# A nanobody at the surface of a Roseofilum RloB family protein

Target, an RloB family protein from Roseofilum: MARKGKSENNLKRKKGDRKPKDYFLIVVEGKTEDQYFQSLKEELQLVTTKIEVVAASGGKSGDARKVVQEGKRLQEKEKPDRLYCVFDGDRLEFDEACKMTKDDEPIFSIPCFDLWFLLHFEYTSSPLTSEQVCDKVDRIFKKQEILKPNESYEKEKGRDYYTCLRTEQERAIKGAKRLMKEQEENDSNNPLTRVHLLVEELKKVNRR

Starting nanobody (VHH): EVQLVESGGGLVQAGGSLRLSCVASGIILSEYTIAWYRQPPGNERDWVATIIVRLTFYADSVKGRFTVSRDNAKNTLYLQMNSLEPEDTATYYCWDNWNRIWGQGTLVTVSS

Modelled complex:
């Protein structure tokens, strides 16, 4: 559930002073992505770049266009230098959402964002459903002691996993790049993620 | 340094075909969002087509007539243009959406 417009109102009030040198707006679909990128933002320590992460209103509709529509609305009001829209590839209207981004970047994961978590520990190029990805994440998070044996990943979505995954982030980046290359040869889009591009970009622009 | 260099433009009669090329250096095309735009004489640039990884999207005015493809070994993007119409006359540009870099363009003229 979106906060009662606090982020949007705070953006207007806080931007009344001075525009940062670079302003990146990241609009996400759900709690999992929101918490992940909020924690990444906090770790990177803002120097000259403003990073704002917003969960799209109405994201529970399962319509990927809602993420892009919210992103475009906020872009008009806040005039960020970059807009990134993060959404899942198993959603209805996925192709139209990608088309709607135009000059902005769709940061999608097929079938779902949880593939990015999986790639921290396990490489896979065989087609998966979102349920299968989440089942794999559940098993590997228990093996890594990120989840207790009596917890389930499905009920623990939205937990802050960033810190637990941080040391394996380079492995996930390499896995996502390898996956893009391998899927070209396999003539397939499942699985696939573009999240590593955003993670790398945020780390690059925030260097001190 | 990222560079995009378009080629393949020229004069063609209505109903004809052309294939445009965009050779990239400094980036790996298969990882990024790359698009074709066109600028008709005296007008603004219009979006034509986009490729994101393996996904392709087209403006309604060119759908079914134009096809985007990529040769990863040559780091080259193609635009195959069939059933050309005089309204397709424009300078065609390759666009790297991530780095916000334009190519220099290649002129296509479609005569009646």
């Amino acid at each position: 559930m979106a906060r009662k417009g606090k982020s949007e109102n705070n953006l207007k009030r806080k931007k009344g002073d001075r525009k940062p040198k670079d302003y990146f707006l990241i609009v996400v679909e759900g709690k999992t992505e929101d918490q992940y990128f909020q924690s990444l933002k906090e770790e990177l320590q803002l120097v000259t770049t403003k990073i704002e992460v917003v969960a799209a209103s109405g994201g529970k509709s399962g319509d990927a266009r809602k993420v892009v529509q919210e992103g475009k609305r906020l872009q008009e009001k806040e005039k960020p230098d970059r807009l990134y829209c993060v959404f899942d590839g198993d959603r209805l209207e996925f192709d139209e959402a990608c088309k709607m981004t135009k000059d902005d970047e769709p940061i999608f994961s097929i079938p779902c964002f949880d593939l990015w978590f999986l790639l921290h520990f396990e490489y896979t190029s065989s087609p998966l459903t979102s349920e299968q990805v989440c089942d794999k994440v559940d098993r590997i998070f228990k093996k890594q002691e990120i989840l207790k044996p009596n917890e389930s990943y499905e009920k623990e979505k939205g937990r802050d996993y960033y810190t637990c995954l941080r040391t394996e982030q380079e492995r996930a980046i390499k896995g996502a790049k390898r996956l893009m290359k391998e899927q070209e040869e396999n003539d397939s889009n499942n699985p696939l993620t573009r999240v590593h591009l955003l993670v790398e970009e945020l780390k690059k622009v925030n260097r001190r | 340094e990222v560079q995009l260099v378009e080629s393949g433009g020229g004069l063609v009669q209505a109903g004809g075909s052309l294939r445009l090329s965009c050779v990239a250096s400094g980036i790996i095309l298969s990882e990024y969002t790359i698009a074709w735009y066109r600028q008709p004489p005296g007008n603004e640039r219009d979006w034509v087509a986009t490729i994101i990884v393996r996904l392709t999207f087209y403006a309604d005015s060119v759908k079914g007539r134009f096809t985007v493809s990529r040769d990863n070994a040559k780091n080259t993007l193609y635009l195959q243009m069939n059933s050309l119409e005089p309204e397709d006359t424009a300078t065609y540009y390759c666009w790297d959406n991530w780095n916000r870099i334009w190519g220099q363009g290649t002129l296509v003229t479609v005569s009646s």

The site spanned target helices around F94–K99, M180–E184 and R194–K204, strand residues R82 and F108, and loops at K102–P106 and D187–L192. The binder's CDR2 lay against the first two helices and target F108, CDR1 reached target E105 and R194, and CDR3 met the acidic target stretch D103–E105.

Residues are numbered sequentially along each chain, without an antibody numbering scheme. Each variant was made from, and compared with, the best binder so far, called the parent sequence. All structures and binding changes were predicted computationally, and none was measured.

## The CDR3 and CDR2 contacts

The variant with N97Q and W98V was predicted to bind more weakly than the starting design. Binder Q97 kept a hydrogen bond to target E105 but lost those that asparagine had made to the backbone of target D103 and D104. Binder W98 had rested against target Y84, E105, I107, L197 and E201, with its backbone hydrogen-bonded to R82 and E105, whereas valine only grazed the surface. Either loss could have contributed.

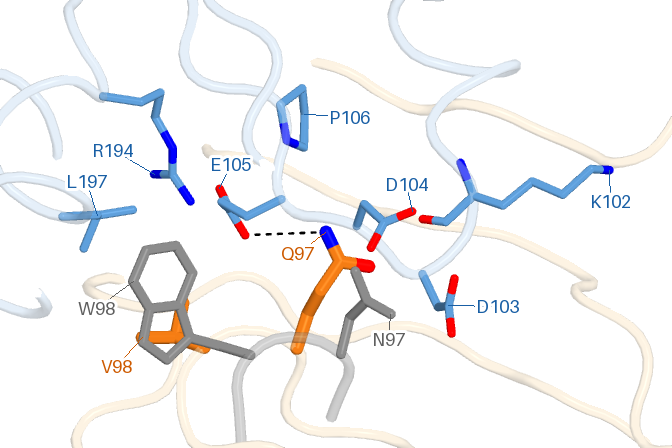
Binder changes W98V and N97Q, with old side chains in gray, new ones in orange and target residues, including D103, E105 and L197, in blue. The close-ups each come from a single predicted structure, whose polar contacts are dashed; the discussion ignores those that don't recur across predictions.

With I52P and V53I, the modelled interaction became much weaker. In the parent sequence, binder I52 lay against target F108 and R194, and binder V53 against target L192 and R194. The variant could not be placed reliably, so its contacts were unknown. Proline restricts the backbone and removes an amide hydrogen, which may have distorted CDR2.

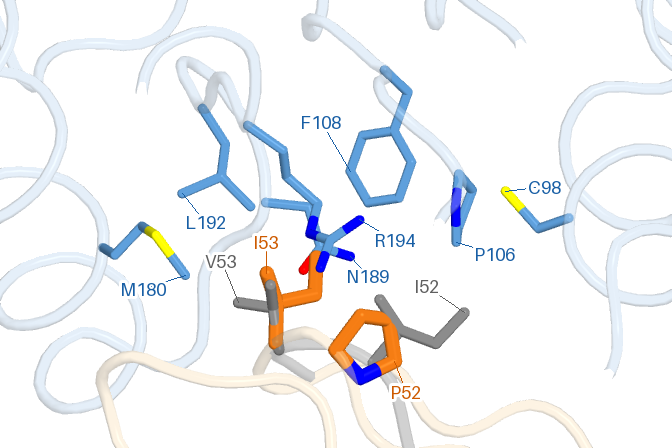
Binder changes V53I and I52P with target F108, L192 and R194.

Combining F57Q with W98R was expected to give a much weaker binder. Binder Q57 stayed against target C98 and K99 and bonded to the K99 backbone, but lost the phenyl ring's contact with target D95. Binder R98 formed salt bridges with target E200 and E201 while approaching the positive K204. These ion pairs may have been a poor exchange for tryptophan's packing and backbone hydrogen bonds.

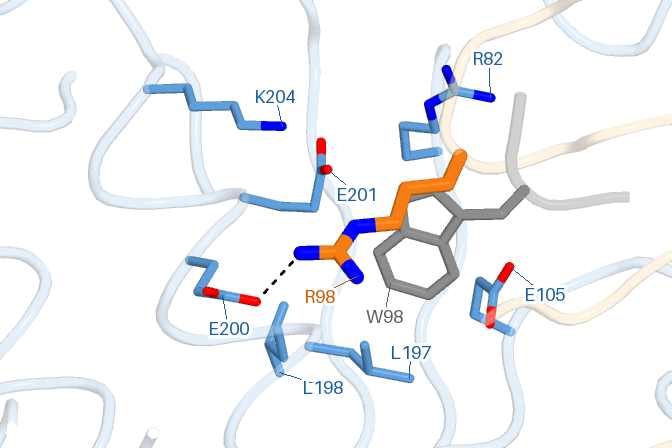
Binder change W98R near target E200, E201 and K204.

The pair V53Y and W98Y was predicted to be deleterious. Binder Y53 reached further than valine, covering target M180, Q183, E184, N189 and L192 and bonding to the backbone of Q183, E184 and S188. Binder Y98 kept only the backbone bond to target R82 and the packing against L197. The CDR3 losses may have outweighed the CDR2 gains, although neither change was tested alone.

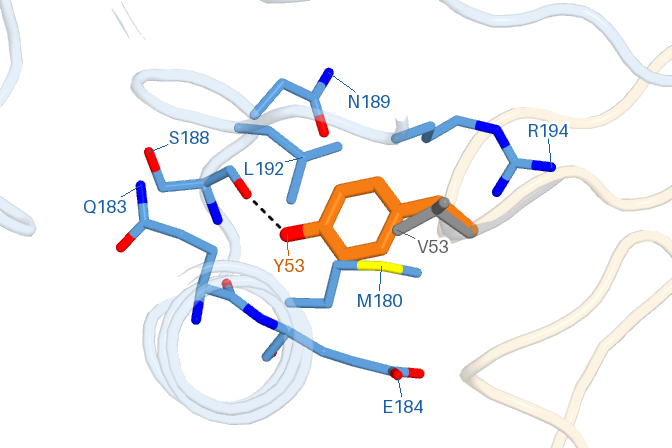
Binder change V53Y among target M180, Q183, E184 and S188.

## CDR1 and the neighbouring hydrophobic contacts

A variant carrying Y32S and F57L was predicted to bind more weakly. Binder position 32 made only marginal contact with either side chain. Binder L57 retained target C98 and K99 but no longer reached D95, and nearby binder L55 shifted from target F108 to C98. Leucine may have covered this helix face less well than a flat aromatic ring.

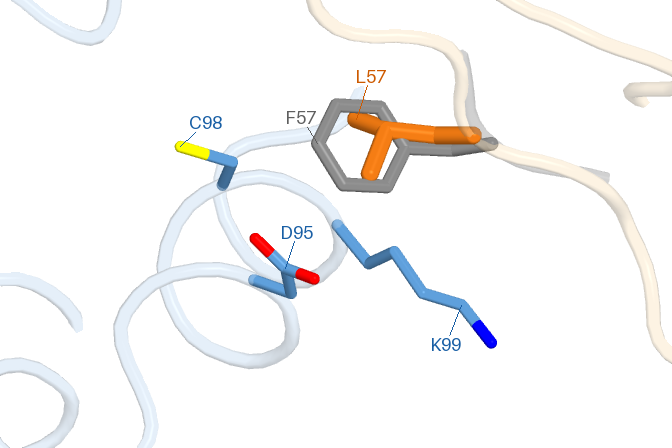
Binder change F57L beside target D95, C98 and K99.

Together, Y32W and I52N were predicted to be strongly deleterious. Binder Y32 had only brushed target R194 and L197, while binder I52 had sat against target F108 and R194. No dependable binding geometry emerged for the variant. A polar amide could have been a poor partner for the target's phenyl ring, but crowding by the new tryptophan was also possible.

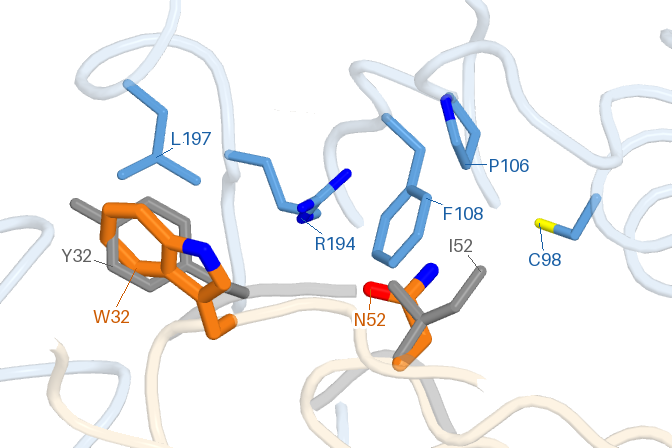
Binder changes I52N and Y32W, laid onto the parent sequence's pose, with target F108, R194 and L197.

The changes I52L and F57L weakened the modelled interaction. Binder L52 kept target R194 but traded F108 for C98 and P106, and binder L57 held only target K99. Binder N97 also lost its bonds to the backbone of target D103 and D104. Leucine is similar to isoleucine in size and hydrophobicity, so any cost at position 52 probably came from shape.

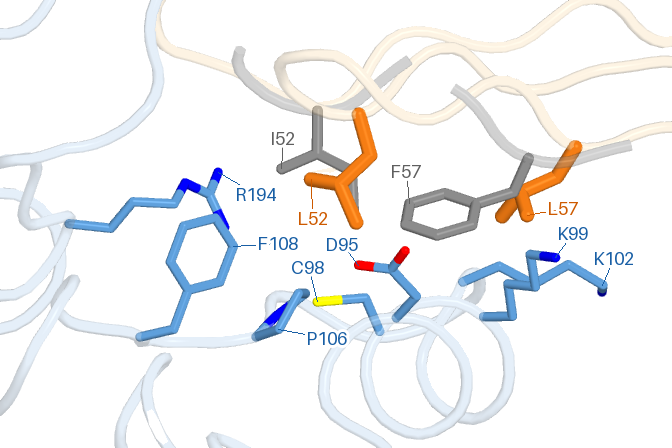
Binder changes I52L and F57L with target C98, K99, P106 and F108.

The E31Q and W98F variant was expected to be a weaker binder. Binder E31 had leaned on target M180, which glutamine only skimmed. Binder F98 preserved packing with target E105, L197 and E201 and the backbone bond to R82, but lost Y84, I107 and the hydrogen bond to E105. An aromatic ring alone did not reproduce tryptophan's contacts.

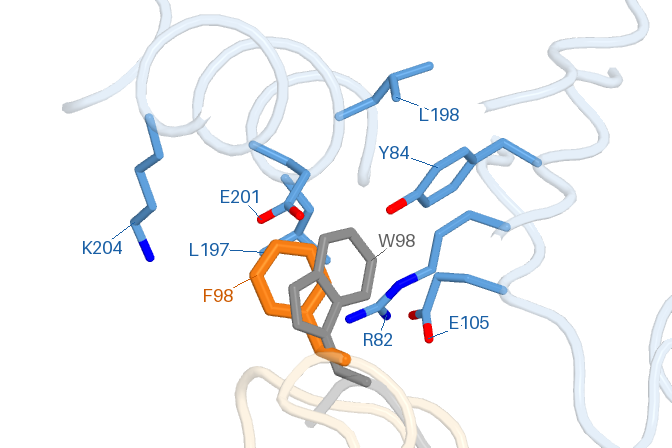
Binder change W98F near target R82, Y84, E105 and L197.

## CDR2 between target F108 and D187

With I52V and R54G, the nanobody was predicted to bind far more weakly. Binder V52 still met target F108 and R194. Binder R54 had lain along target E184, D187 and S188, forming a salt bridge with D187, and glycine made no lasting contact. The backbone bond from binder W98 to target E105 also disappeared. Losing the arginine, and perhaps loosening the loop, seemed the likelier cause.

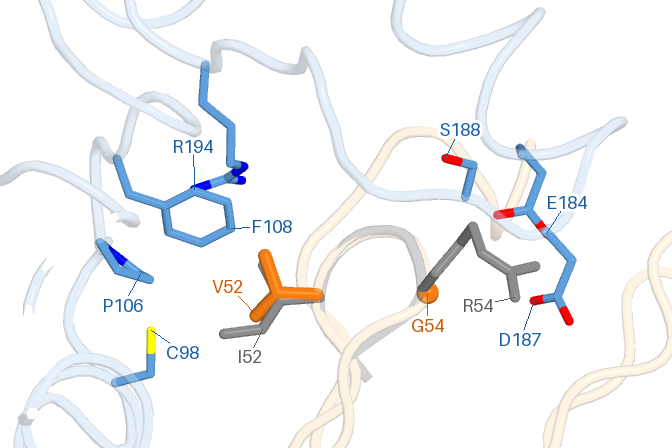
Binder changes I52V and R54G with target F108, E184, D187 and R194.

The combination of L55F and N99D was predicted to be roughly neutral, and the parent sequence was kept. Binder F55 added target I110 and N189 to leucine's contacts with F94 and F108, while binder R54 lost its packing against target E184. Binder position 99 scarcely reached target R82 before or after. There appeared to be room for a larger hydrophobic group at position 55, without evident benefit.

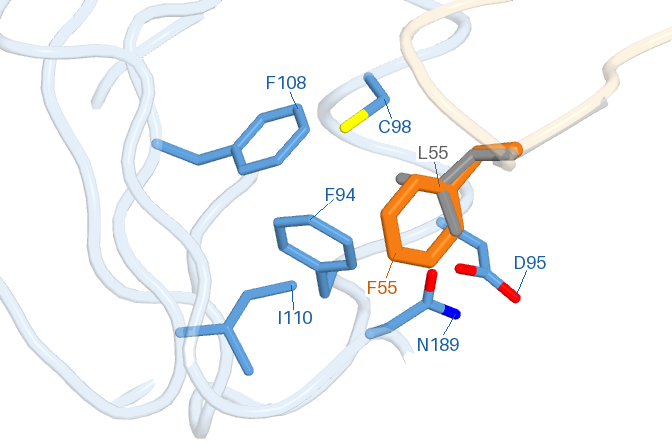
Binder change L55F among target F94, F108, I110 and N189.

Introducing I52M and F57R made the modelled interaction far weaker. The original residues had covered target F108 and R194 and the helix face at D95, C98 and K99, but the variant's placement was too uncertain to compare contacts. Flexible methionine may have fitted poorly, and arginine could have been repelled by target K99.

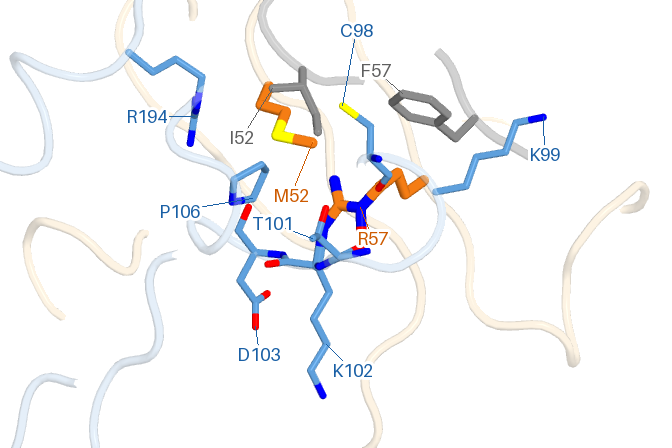
Binder changes F57R and I52M with target C98, K99, K102 and R194.

The R54N and W95H variant was predicted to bind about as tightly as the parent sequence and was not carried forward. Binder N54 gave up the salt bridge but stayed against target E184 and D187 and bonded to the backbone of Q183. Binder H95 settled against target D103, which tryptophan had hardly reached. The salt bridge therefore seemed replaceable, though a gain at position 95 could have masked a cost.

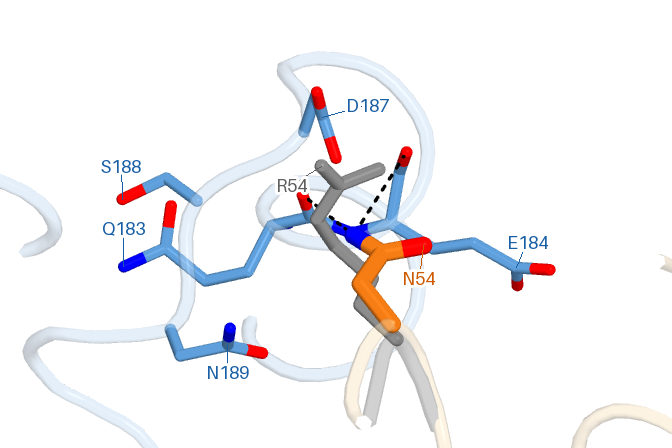
Binder change R54N beside target Q183, E184 and D187.

## The acidic loop at target D103–E105

The variant with W95M and W98H was predicted to bind more tightly and became the parent sequence. Binder M95 turned a marginal contact with target D103 into packing, and binder Y37 gained both packing and a hydrogen bond to the D103 backbone. Binder H98 kept the backbone bonds to target R82 and E105, but of tryptophan's packing partners only L197 remained. A closer fit to the acidic loop may have mattered more than bulk at position 98.

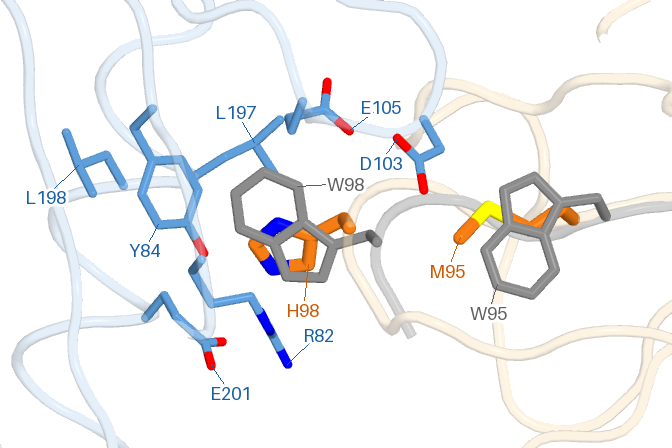
Binder changes W98H and W95M with target R82, D103, E105 and L197.

On this background, T33D and L55M were predicted to be deleterious. Binder T33 had hydrogen-bonded to both target E105 and R194. Aspartate formed a salt bridge with R194 but put negative charge beside E105. Binder M55 kept target F108 and N189 while losing F94, and the recently gained contacts from binder M95 to target D103 and from binder Y37 to its backbone were lost. A neutral hydroxyl probably suited the space between opposite charges better.

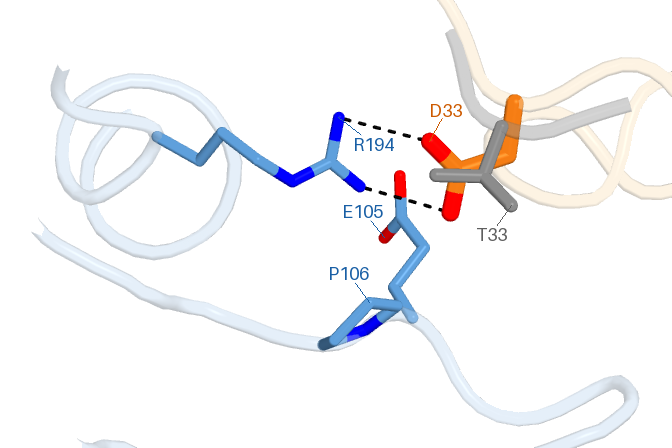
Binder change T33D near target E105, P106 and R194.

Adding N97L and H98T to the parent sequence was expected to give a stronger binder, and both changes were carried forward. In that parent, binder N97 had bonded to the backbone of target K102 and D104, whereas leucine lay against target D103 and E105. Binder T98 replaced histidine's backbone bonds with a side-chain hydrogen bond to target E105, and packed against E105 and L197. Binder W47 also gained contact with target K102. Covering the loop's carbon atoms while offering its carboxylate a hydroxyl may explain the gain.

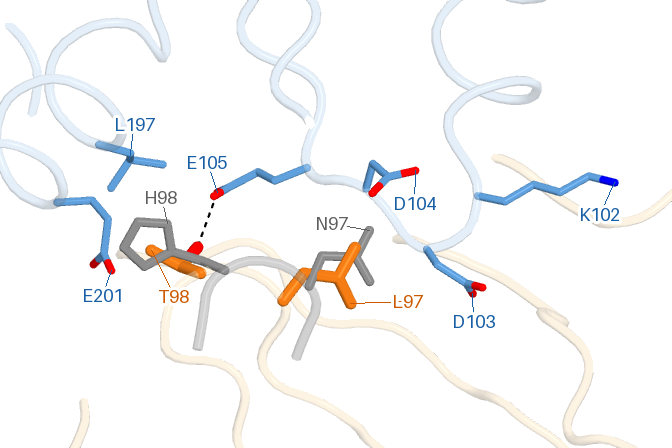
Binder changes H98T and N97L with target D103, D104, E105 and L197.

The changes R54P and L97P were predicted to be strongly deleterious. Binder P54 touched target E184 and L192 but lacked arginine's salt bridge to D187 and its bond to the E184 backbone. Binder P97 kept target D103 and lost E105, and binder Y37 lost contacts with target K102 and D103. Either proline may also have forced its loop into a less suitable shape.

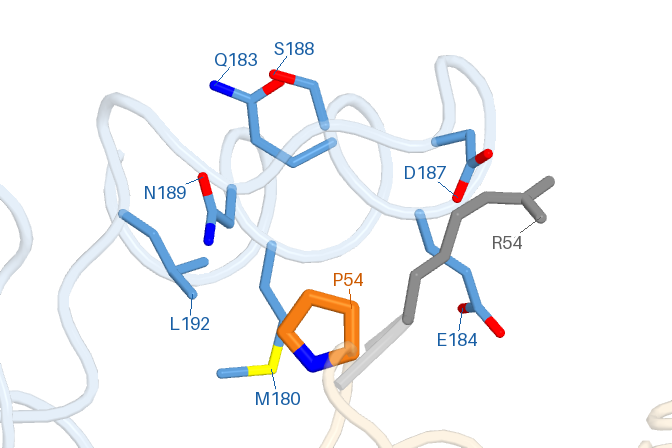
Binder change R54P near target E184, D187 and L192.

## The whole interface

The best design carried W95M, N97L and W98T relative to the start. It was predicted to bind more tightly than the starting nanobody, with a confidently modelled interface.

Final sequence: EVQLVESGGGLVQAGGSLRLSCVASGIILSEYTIAWYRQPPGNERDWVATIIVRLTFYADSVKGRFTVSRDNAKNTLYLQMNSLEPEDTATYYCMDLTNRIWGQGTLVTVSS

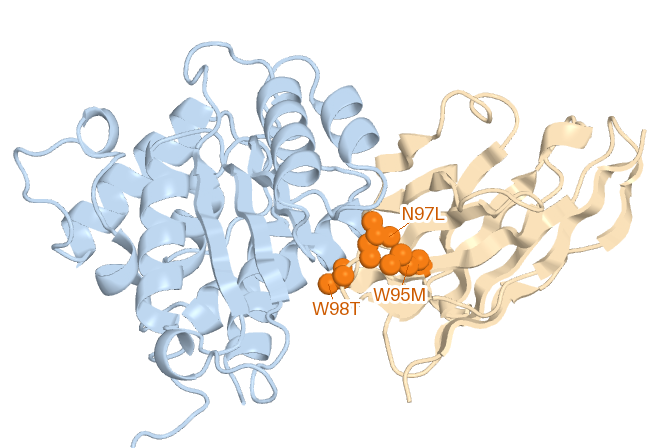
The whole final complex, with the target in pale blue, the binder in pale orange and side chains that differ from the start as orange spheres.

Because changes came in pairs, preferences at single positions remained inferences. At the target's acidic loop, the predictions favored nonpolar packing from binder L97, methionine at position 95, and a compact polar residue at 98 that hydrogen-bonded to target E105. Variants with valine, arginine, tyrosine or phenylalanine at 98 all lacked that bond and were predicted to bind more weakly. Binder T33 supplied a neutral link between target E105 and R194, with framework Y37 holding target D103.

In CDR2, the predictions favored keeping branched, hydrophobic I52 against target F108 and R194, aromatic F57 on the helix at target C98, and hydrophobic residues at binder positions 53 and 55. Position 54 appeared to need a polar side chain able to reach target E184 and D187. They disfavored variants with proline at binder positions 52, 54 or 97, glycine at 54, or a negative charge at 33 beside target E105.